Designing an antibody against a bacterial sulfur carrier

A short helix, some exposed strand and a loop running into a glycine-rich tail make an awkward surface to grip. Greasy side chains lie among hydroxyls, charges and bare backbone, so a binder has to cover the former without stranding the latter away from water. This is the problem posed by one site on the bacterial molybdopterin synthase sulfur carrier subunit.

Target sequence: MAVKVIIPTALRQYTAGQSTVTVEGATVGEALQQLTAQHPEFGQQIFDAAGQLRSFVNIYRNDDDVRYLDGLQTTISDRDDLSIIPAIAGGL

Starting antibody Fv: VH: QVQLVQSGAEVKKPGSSVKVSCKASGGSLRNYYIHWVRQAPGQGLEWIGRIDVRYGVTNYNQKFKGRATITADKSTSTAYMELSSLRSEDTAVYYCARADDMDDLFLAYWGQGTLVTVSS VL: QIQLTQSPSSLSASVGDRVTITCSASSSDGWLYWYQQKPGKAPKAWIYYATNLHSGVPSRFSGSGSGTDYTLTISSLQPEDFATYYCQQAELLTSTFGGGTKVEIK

Structure prediction before any mutation:
């Protein structure tokens, strides 16, 4: 399944200037791993050294925040978009 | 033809709060950011924060963290910025700005500004 | 937070002069933009990605630089160019403006 990942402007230097990257995967986690395989420097921006998604990285499948779905196990189809939205929720 | 229309000028006392509105119209994209920027009299521009209007996700300048609250109502295409615990140095023109359709960091469209005066 | 130093803070120039404004950032991890502001008006988007002119900006304007040091140049100053110019550096989570450069009639 091919999915379009929308890249925020501040991270496009790590995806060769691309505003979107098409990757394959059955879940959000698989899609992000494929994105990291294509663009390792981008992966370093969104994952920590332990391999966990950094806390300022918010992932939406279409309109839905995946944290309220199955997280990285959230399933995706070839008509879905993933949006990477940098923010610290709650702002403490 | 993106247009941003802000609420009117306000006069506030120290210690109170102000909430400025910014109604957006036009544009064709599903996602856009609204940024808030202020300018004290005779001074430069100061970035307060931004909100993704579709998802409600915010980012703040650390200087305003704990005092500024940015919200949006996508049913009315209106963003809001509330600043609490006002001081005289918060007297400024407050602008909302919409990011460019192709560049979410570039402030392509600006509201007319809202003067907030804080005085005793 | 990014520290963004803009210089000079003001300058006086005549029509036809070449004007150069500089912007120095404490970090190279961002994107640099320029804005023009006239008194009593909201800023206008002017230059994006340090070097690209926004729609409607005259070709006498140019932007240059990379990393931490950036310039805005007006090759031959026109009467409508007297304004204050701000640089902005944006990073992943935050954004910062320079202090501005006021360009005045000599």
């Amino acid at each position: 399944m091919a999915v379009k990942v929308i890249i925020p402007t501040a991270l496009r230097q790590y995806t060769a200037g691309q505003s979107t990257v098409t990757v394959e995967g059955a879940t959000v986690g698989e899609a992000l791993q494929q994105l990291t395989a294509q663009h390792p420097e981008f992966g370093q921006q969104i994952f920590d050294a332990a391999g966990q998604l950094r806390s300022f990285v918010n992932i939406y499948r279409n309109d839905d925040d995946v944290r309220y779905l199955d997280g990285l196990q959230t399933t995706i189809s070839d008509r879905d978009d993933l949006s990477i939205i940098p923010a610290i929720a709650g702002g403490l | 033809q993106v247009q941003l229309v802000q609420s009117g000028a306000e006069v506030k006392k120290p210690g109170s709060s102000v909430k400025v509105s910014c109604k957006a119209s036009g544009g064709s994209l599903r996602n856009y950011y609204i940024h808030w920027v202020r300018q004290a009299p005779g001074q430069g521009l100061e970035w307060i924060g931004r909100i993704d209007v579709r998802y409600g996700v915010t980012n703040y300048n650390q200087k305003f963290k704990g005092r500024a609250t940015i919200t949006a109502d996508k049913s009315t295409s209106t963003a809001y910025m509330e600043l609490s615990s006002l001081r005289s140095e918060d007297t400024a023109v407050y602008y909302c700005a919409r990011a460019d359709d192709m560049d979410d960091l570039f402030l392509a469209y600006w509201g007319q500004g809202t003067l907030v005066t804080v005085s005793s | 937070q990014i520290q963004l130093t803009q210089s000079p803070s003001s300058l006086s120039a005549s029509v036809g002069d070449r004007v150069t404004i500089t912007c120095s950032a404490s970090s190279s991890d961002g994107w640099l933009y320029w804005y023009q502001q006239k008194p009593g008006k909201a800023p206008k988007a002017w230059i994006y990605y340090a070097t690209n002119l926004h729609s409607g900006v005259p070709s006498r304007f140019s932007g240059s630089g990379s990393g931490t040091d950036y310039t805005l140049t007006i090759s031959s100053l026109q009467p409508e160019d007297f304004a204050t110019y701000y640089c902005q550096q944006a990073e992943l989570l935050t954004s910062t403006f320079g202090g501005g450069t006021k360009v005045e009639i000599k």

The structures are computed, and the effect of each swap is inferred from a model's assessment of the interface, with nothing measured. Antibody residues are marked VH or VL and numbered sequentially along each chain.

At the start, CDR-H2 lies over target Tyr60, Asp63, Ser83 and Ile85. CDR-H3 and CDR-L1 meet the target helix around Thr9, while CDR-L3 reaches from that helix to target Phe56 and Pro86.

Round 1. Owing to VL E91G, the complex is predicted to weaken. VL Glu91, in CDR-L3, only grazes target Ala10, yet with glycine the antibody has no reliable placement. So slight a contact does not explain the loss, which may depend on the loop's surroundings. The start remains the running best.

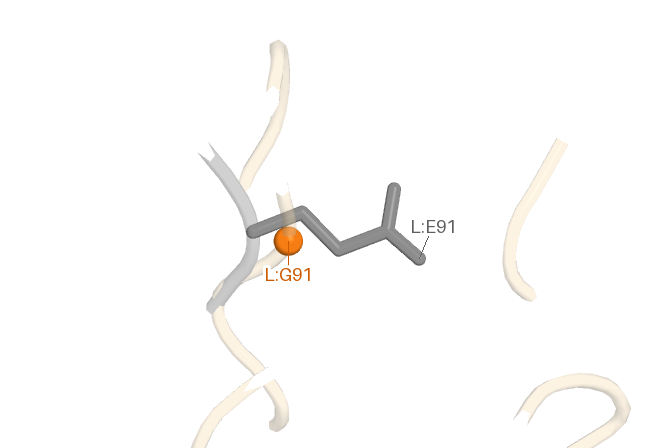
VL E91G, with the old side chain gray and the new residue orange; target residues, blue in these close-ups, are too distant to appear here. Throughout, dashed lines are the polar contacts of just the one model drawn; the discussion ignores those that don't recur across predictions.

Round 2. All told, the VL E91L variant is predicted to bind much more weakly. Leucine replaces the charged side chain beside target Ala10 with a branched, greasy one, and no dependable complex emerges. Extra hydrophobic bulk seems a poor fit here.

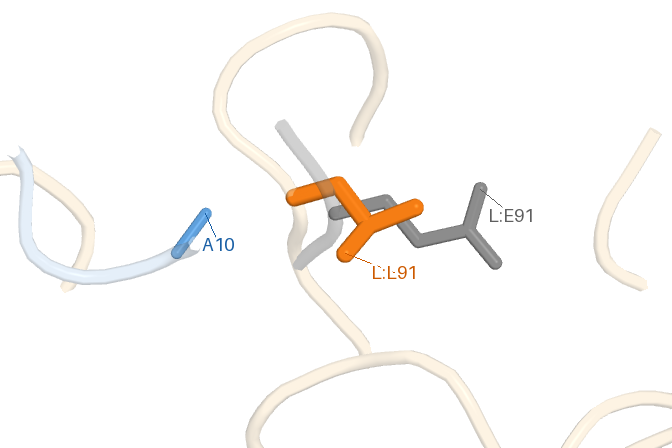
VL E91L beside target Ala10.

Round 3. My guess from the modelling is that VH Y55K greatly weakens binding. In CDR-H2, the tyrosine rests against target Tyr60, Asp63, Ser83 and Ile85 and hydrogen-bonds to the Asn62 backbone. Lysine could in principle pair with Asp63, but the variant cannot be placed with confidence. A flexible chain probably substitutes poorly for a flat ring.

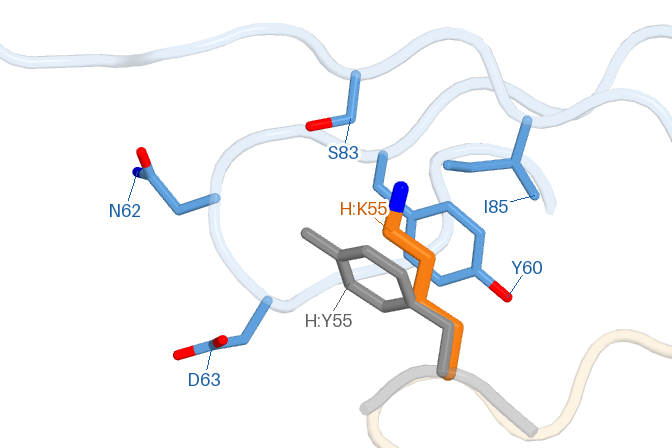
VH Y55K with target Tyr60, Asn62, Asp63, Ser83 and Ile85.

Round 4. Built from the running best, the VL W31V variant is predicted to be the stronger binder by far. The CDR-L1 tryptophan presses against target Thr9, Ala10 and Gln13 and hydrogen-bonds to the Thr9 backbone, whereas valine merely brushes Thr9 and Ala10. The large ring may crowd the helix, costing more than its contacts return. This variant becomes the running best.

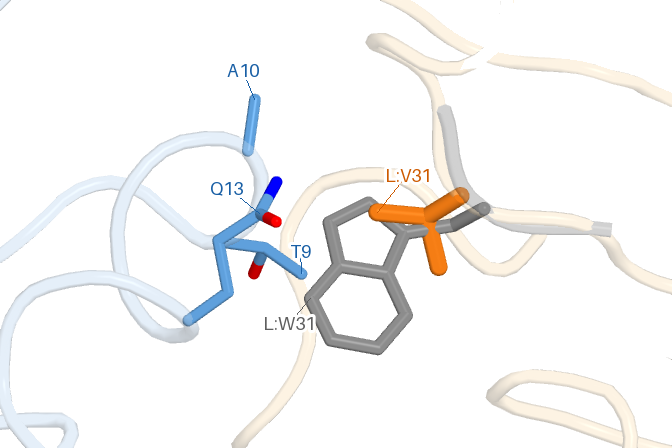
VL W31V with target Thr9, Ala10 and Gln13.

Round 5. For VL L93M, computed binding is far weaker than that of the running best. This CDR-L3 leucine nestles among target Phe56, Pro86, Ala87 and Ile88, and with methionine the docking becomes uncertain. Both side chains are hydrophobic, which suggests that the patch needs leucine's branched shape as well as its greasiness.

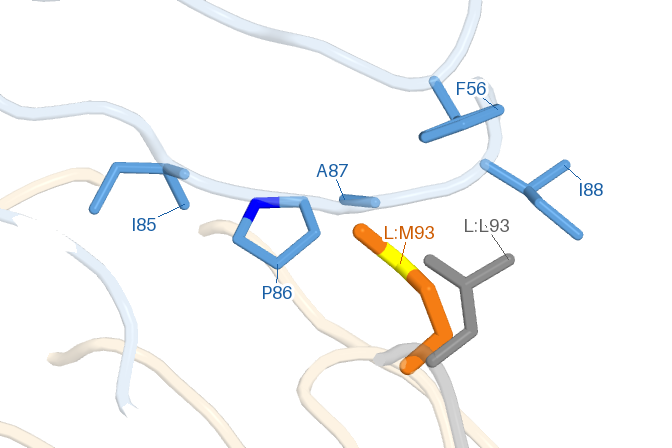
VL L93M with target Phe56, Ile85, Pro86, Ala87 and Ile88.

Round 6. The thing to know about VH T58P is that it sharply weakens the predicted interaction. The CDR-H2 threonine only skims target Ala87, Gly91 and Leu92, but the proline variant finds no convincing fit. Proline restricts the backbone and removes an amide hydrogen, so it may displace the neighbouring contact residues, VH Val57 and Asn59.

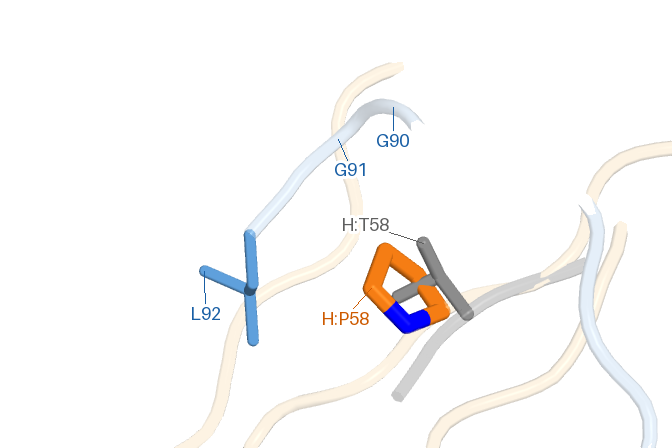
VH T58P near target Gly90, Gly91 and Leu92.

Round 7. Owing to VH Y55W, the modelled complex weakens greatly. In the running best, the tyrosine keeps its earlier contacts and also hydrogen-bonds to target Ser83. Tryptophan gives no trustworthy arrangement. It is still aromatic, but its double ring is probably too large for the space by target Tyr60 and Ile85.

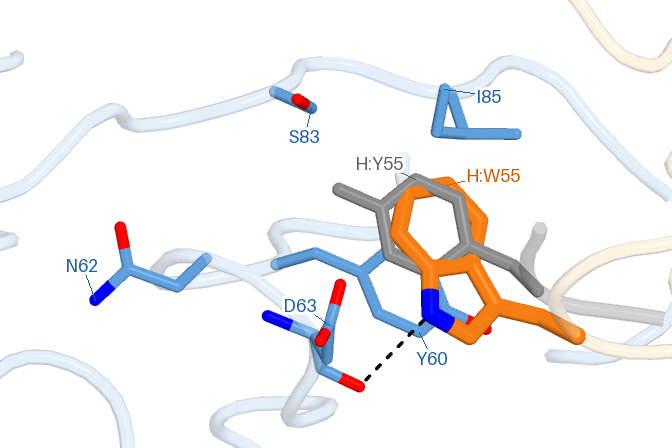
VH Y55W with target Tyr60, Asn62, Asp63, Ser83 and Ile85.

Round 8. All told, the VL Y33R variant is expected to bind far more weakly. At this CDR-L1 position, tyrosine and arginine alike make only glancing contact with target Thr9, so the contacts leave the result unexplained. The ring may help support the antibody's own loops.

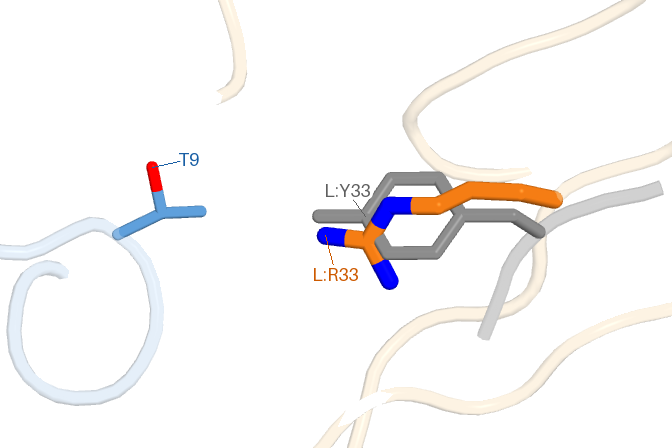
VL Y33R beside target Thr9.

Round 9. Going by the prediction, my guess is that VH Y33F weakens binding severely. This CDR-H1 tyrosine scarcely reaches target Ile85, yet removing its hydroxyl leaves the whole placement in doubt. Direct contact cannot account for that, and perhaps the hydroxyl organizes nearby polar groups.

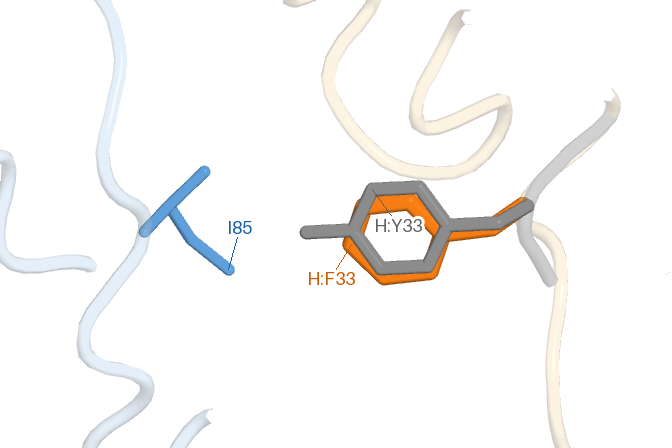
VH Y33F beside target Ile85.

Round 10. The VH D103H variant, made from the running best, is computed to be much the weaker binder. The CDR-H3 aspartate lies against target Thr9, while histidine yields no well-defined complex. Either the lost negative charge or the added bulk could unsettle the loop where it meets the helix.

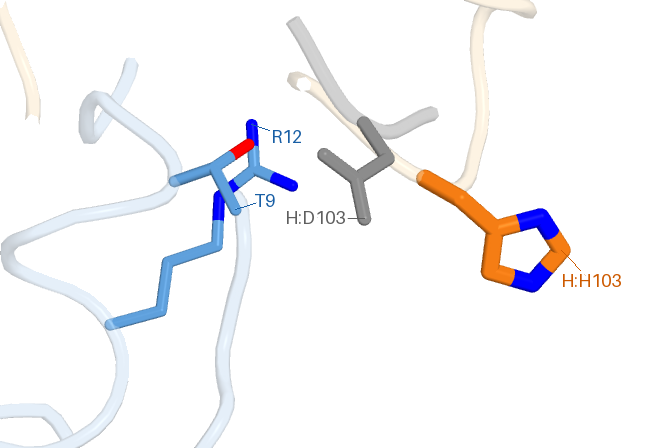
VH D103H with target Thr9 and Arg12.

Round 11. With VH M102Y, predicted binding is about on par with that of the running best. This CDR-H3 residue hydrogen-bonds to target Arg12 through its own backbone, both before and after the swap. That probably explains why so different a side chain is tolerated. The running best keeps methionine.

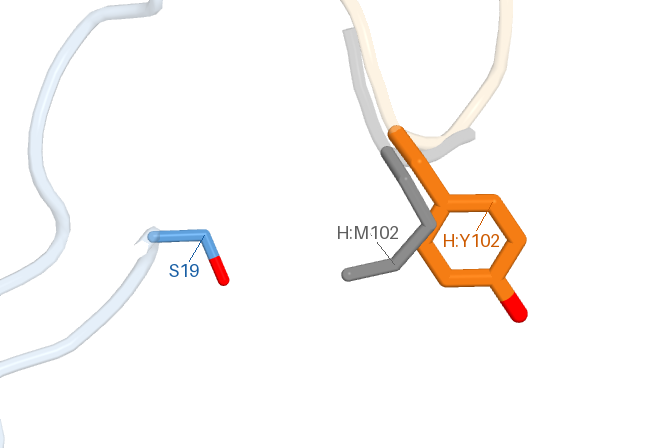
VH M102Y near target Ser19.

Round 12. What to know about VH D104F is that it greatly weakens the computed interaction. The CDR-H3 aspartate sits against target Thr9 in a web of backbone and side-chain hydrogen bonds. A carboxylate suits the start of a helix, where amide groups lack partners. Phenylalanine has no such acceptor, a likely reason the variant lacks a reliable fit.

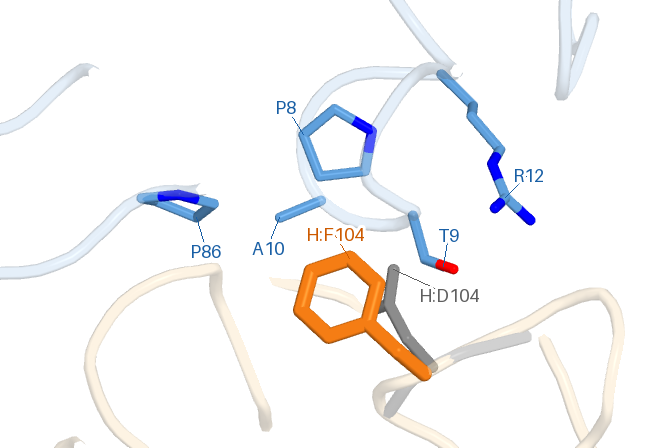
VH D104F with target Pro8, Thr9, Ala10, Arg12 and Pro86.

Round 13. Owing to VL L92V, the complex is predicted to weaken a great deal. This CDR-L3 leucine bridges Ala10 and Leu11 on the target helix and Phe56 and Pro86 in the target's loops. With valine, the binding geometry is unresolved. Shorter and branched closer to the backbone, it probably cannot span that gap.

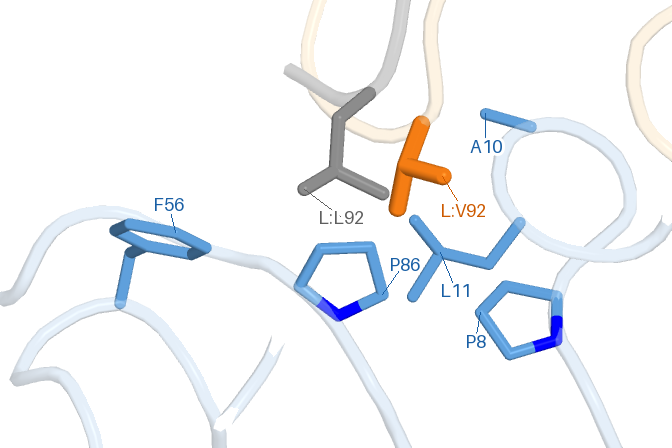
VL L92V with target Pro8, Ala10, Leu11, Phe56 and Pro86.

Round 14. All told, the VH V57Y variant binds far more weakly in the model. The CDR-H2 valine tucks against target Tyr60 and Ile85, and with tyrosine no clear placement is found. VH Tyr55 already covers those same residues, so there may be no room for another ring.

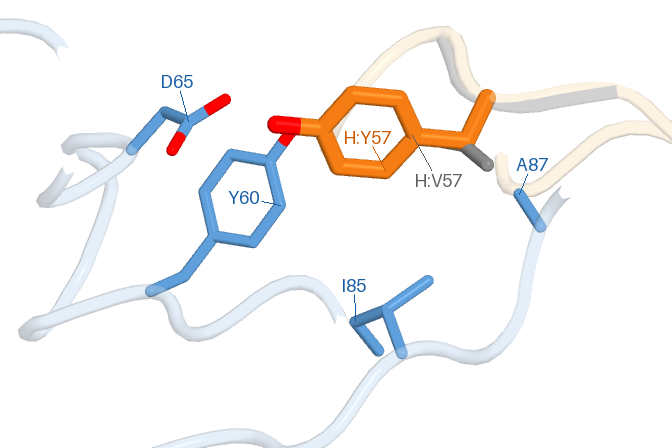
VH V57Y with target Tyr60, Asp65, Ile85 and Ala87.

Round 15. My guess from the computed result is that VL E91G, now made alongside VL W31V, strengthens binding. Glycine, like glutamate, hardly meets target Ala10, so the contacts offer no explanation. The only difference from round 1, where this swap loses, is VL Val31. Perhaps a more flexible CDR-L3 helps once the tryptophan is gone. The swap joins the running best.

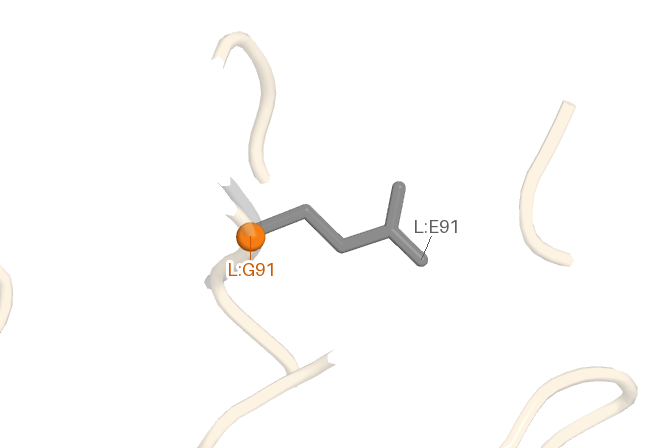
VL E91G, with no target residue near enough to be drawn.

Round 16. The VH D52V variant is built from the running best and is predicted to be the stronger binder. Aspartate and valine both just graze target Ile85, but the rest of CDR-H2 gains hydrogen bonds to the target backbone: VH Arg50 to Pro86, and VH Asn59 to Ile88. Removing the negative charge may free the arginine and better suit the greasy Ile85. This swap is carried forward.

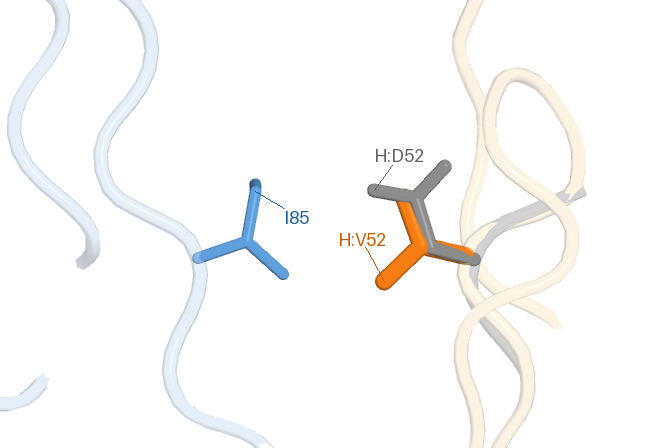
VH D52V beside target Ile85.

Round 17. For VH Y55H, modelled binding is roughly level with that of the running best. Histidine still lies against target Tyr60, Asp63 and Ile85, but loses tyrosine's hydrogen bonds to Asn62 and Ser83. Meanwhile VH Arg54 gains contact with target Asn62 and a salt bridge to Asp81, which may compensate. A compact, flat ring appears to be enough here, though the running best keeps tyrosine.

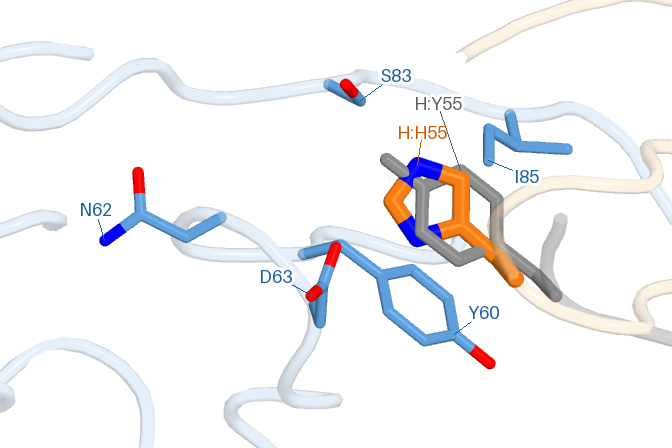
VH Y55H with target Tyr60, Asn62, Asp63, Ser83 and Ile85.

Round 18. The thing to know about VH D104L is that it drastically weakens the predicted interaction. Leucine resembles aspartate in shape but cannot make its side-chain hydrogen bonds to target Thr9, and no credible complex results. Taken with the phenylalanine swap, this points to a need for polar chemistry.

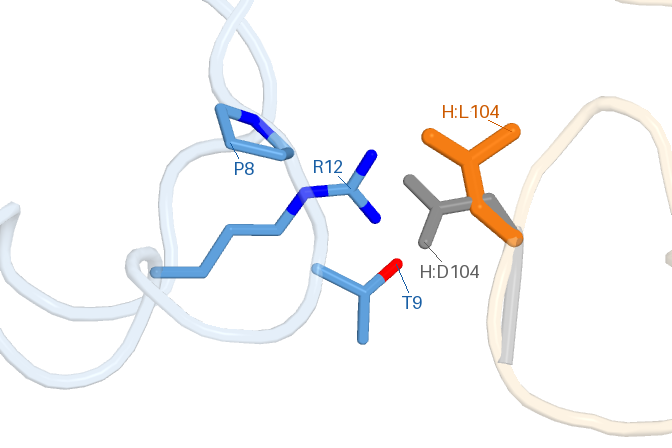
VH D104L with target Pro8, Thr9 and Arg12.

The best design overall carries VL W31V, VL E91G and VH D52V. It ranks far above the start in predicted binding, and its interface is modelled with confidence.

Its sequence: VH: QVQLVQSGAEVKKPGSSVKVSCKASGGSLRNYYIHWVRQAPGQGLEWIGRIVVRYGVTNYNQKFKGRATITADKSTSTAYMELSSLRSEDTAVYYCARADDMDDLFLAYWGQGTLVTVSS VL: QIQLTQSPSSLSASVGDRVTITCSASSSDGVLYWYQQKPGKAPKAWIYYATNLHSGVPSRFSGSGSGTDYTLTISSLQPEDFATYYCQQAGLLTSTFGGGTKVEIK

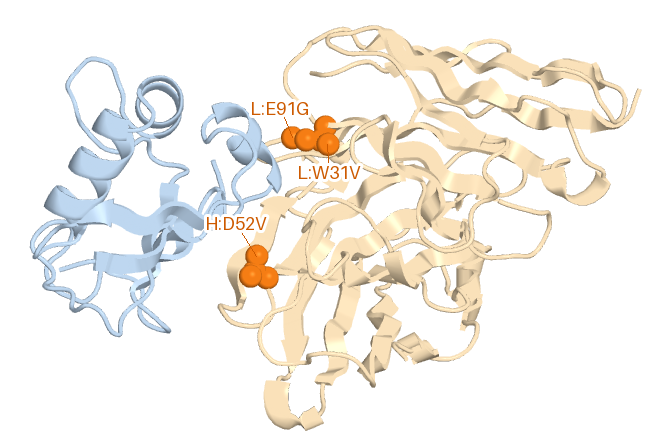
The whole final complex, with the target pale blue, the antibody pale orange and the side chains that differ from the start as orange spheres.

So what does this target want? The predictions favor leucines at VL 92 and 93 over the hydrophobic patch around target Phe56 and Pro86. Over target Tyr60 and Ile85, they favor a compact ring at VH 55, either tyrosine or histidine, with a small hydrophobic valine at VH 57. At target Thr9 they favor aspartates at VH 103 and 104, the latter supplying hydrogen bonds. In the best model, VH Arg54 also pairs with target Asp63, VH Arg50 and Asn59 hold the backbone leading into the tail, and VH Leu105 covers the helix, although none of these is itself swapped.

Around that core, the predictions favor small, uncharged residues: valine at VL 31 and VH 52, and glycine at VL 91 provided VL Val31 is present. They argue against larger rings at VH 55 and 57, lysine at VH 55, proline at VH 58, leucine at VL 91 and hydrophobic replacements for VH Asp104. They also favor keeping Tyr33 in both VH and VL, however little of the target those residues touch.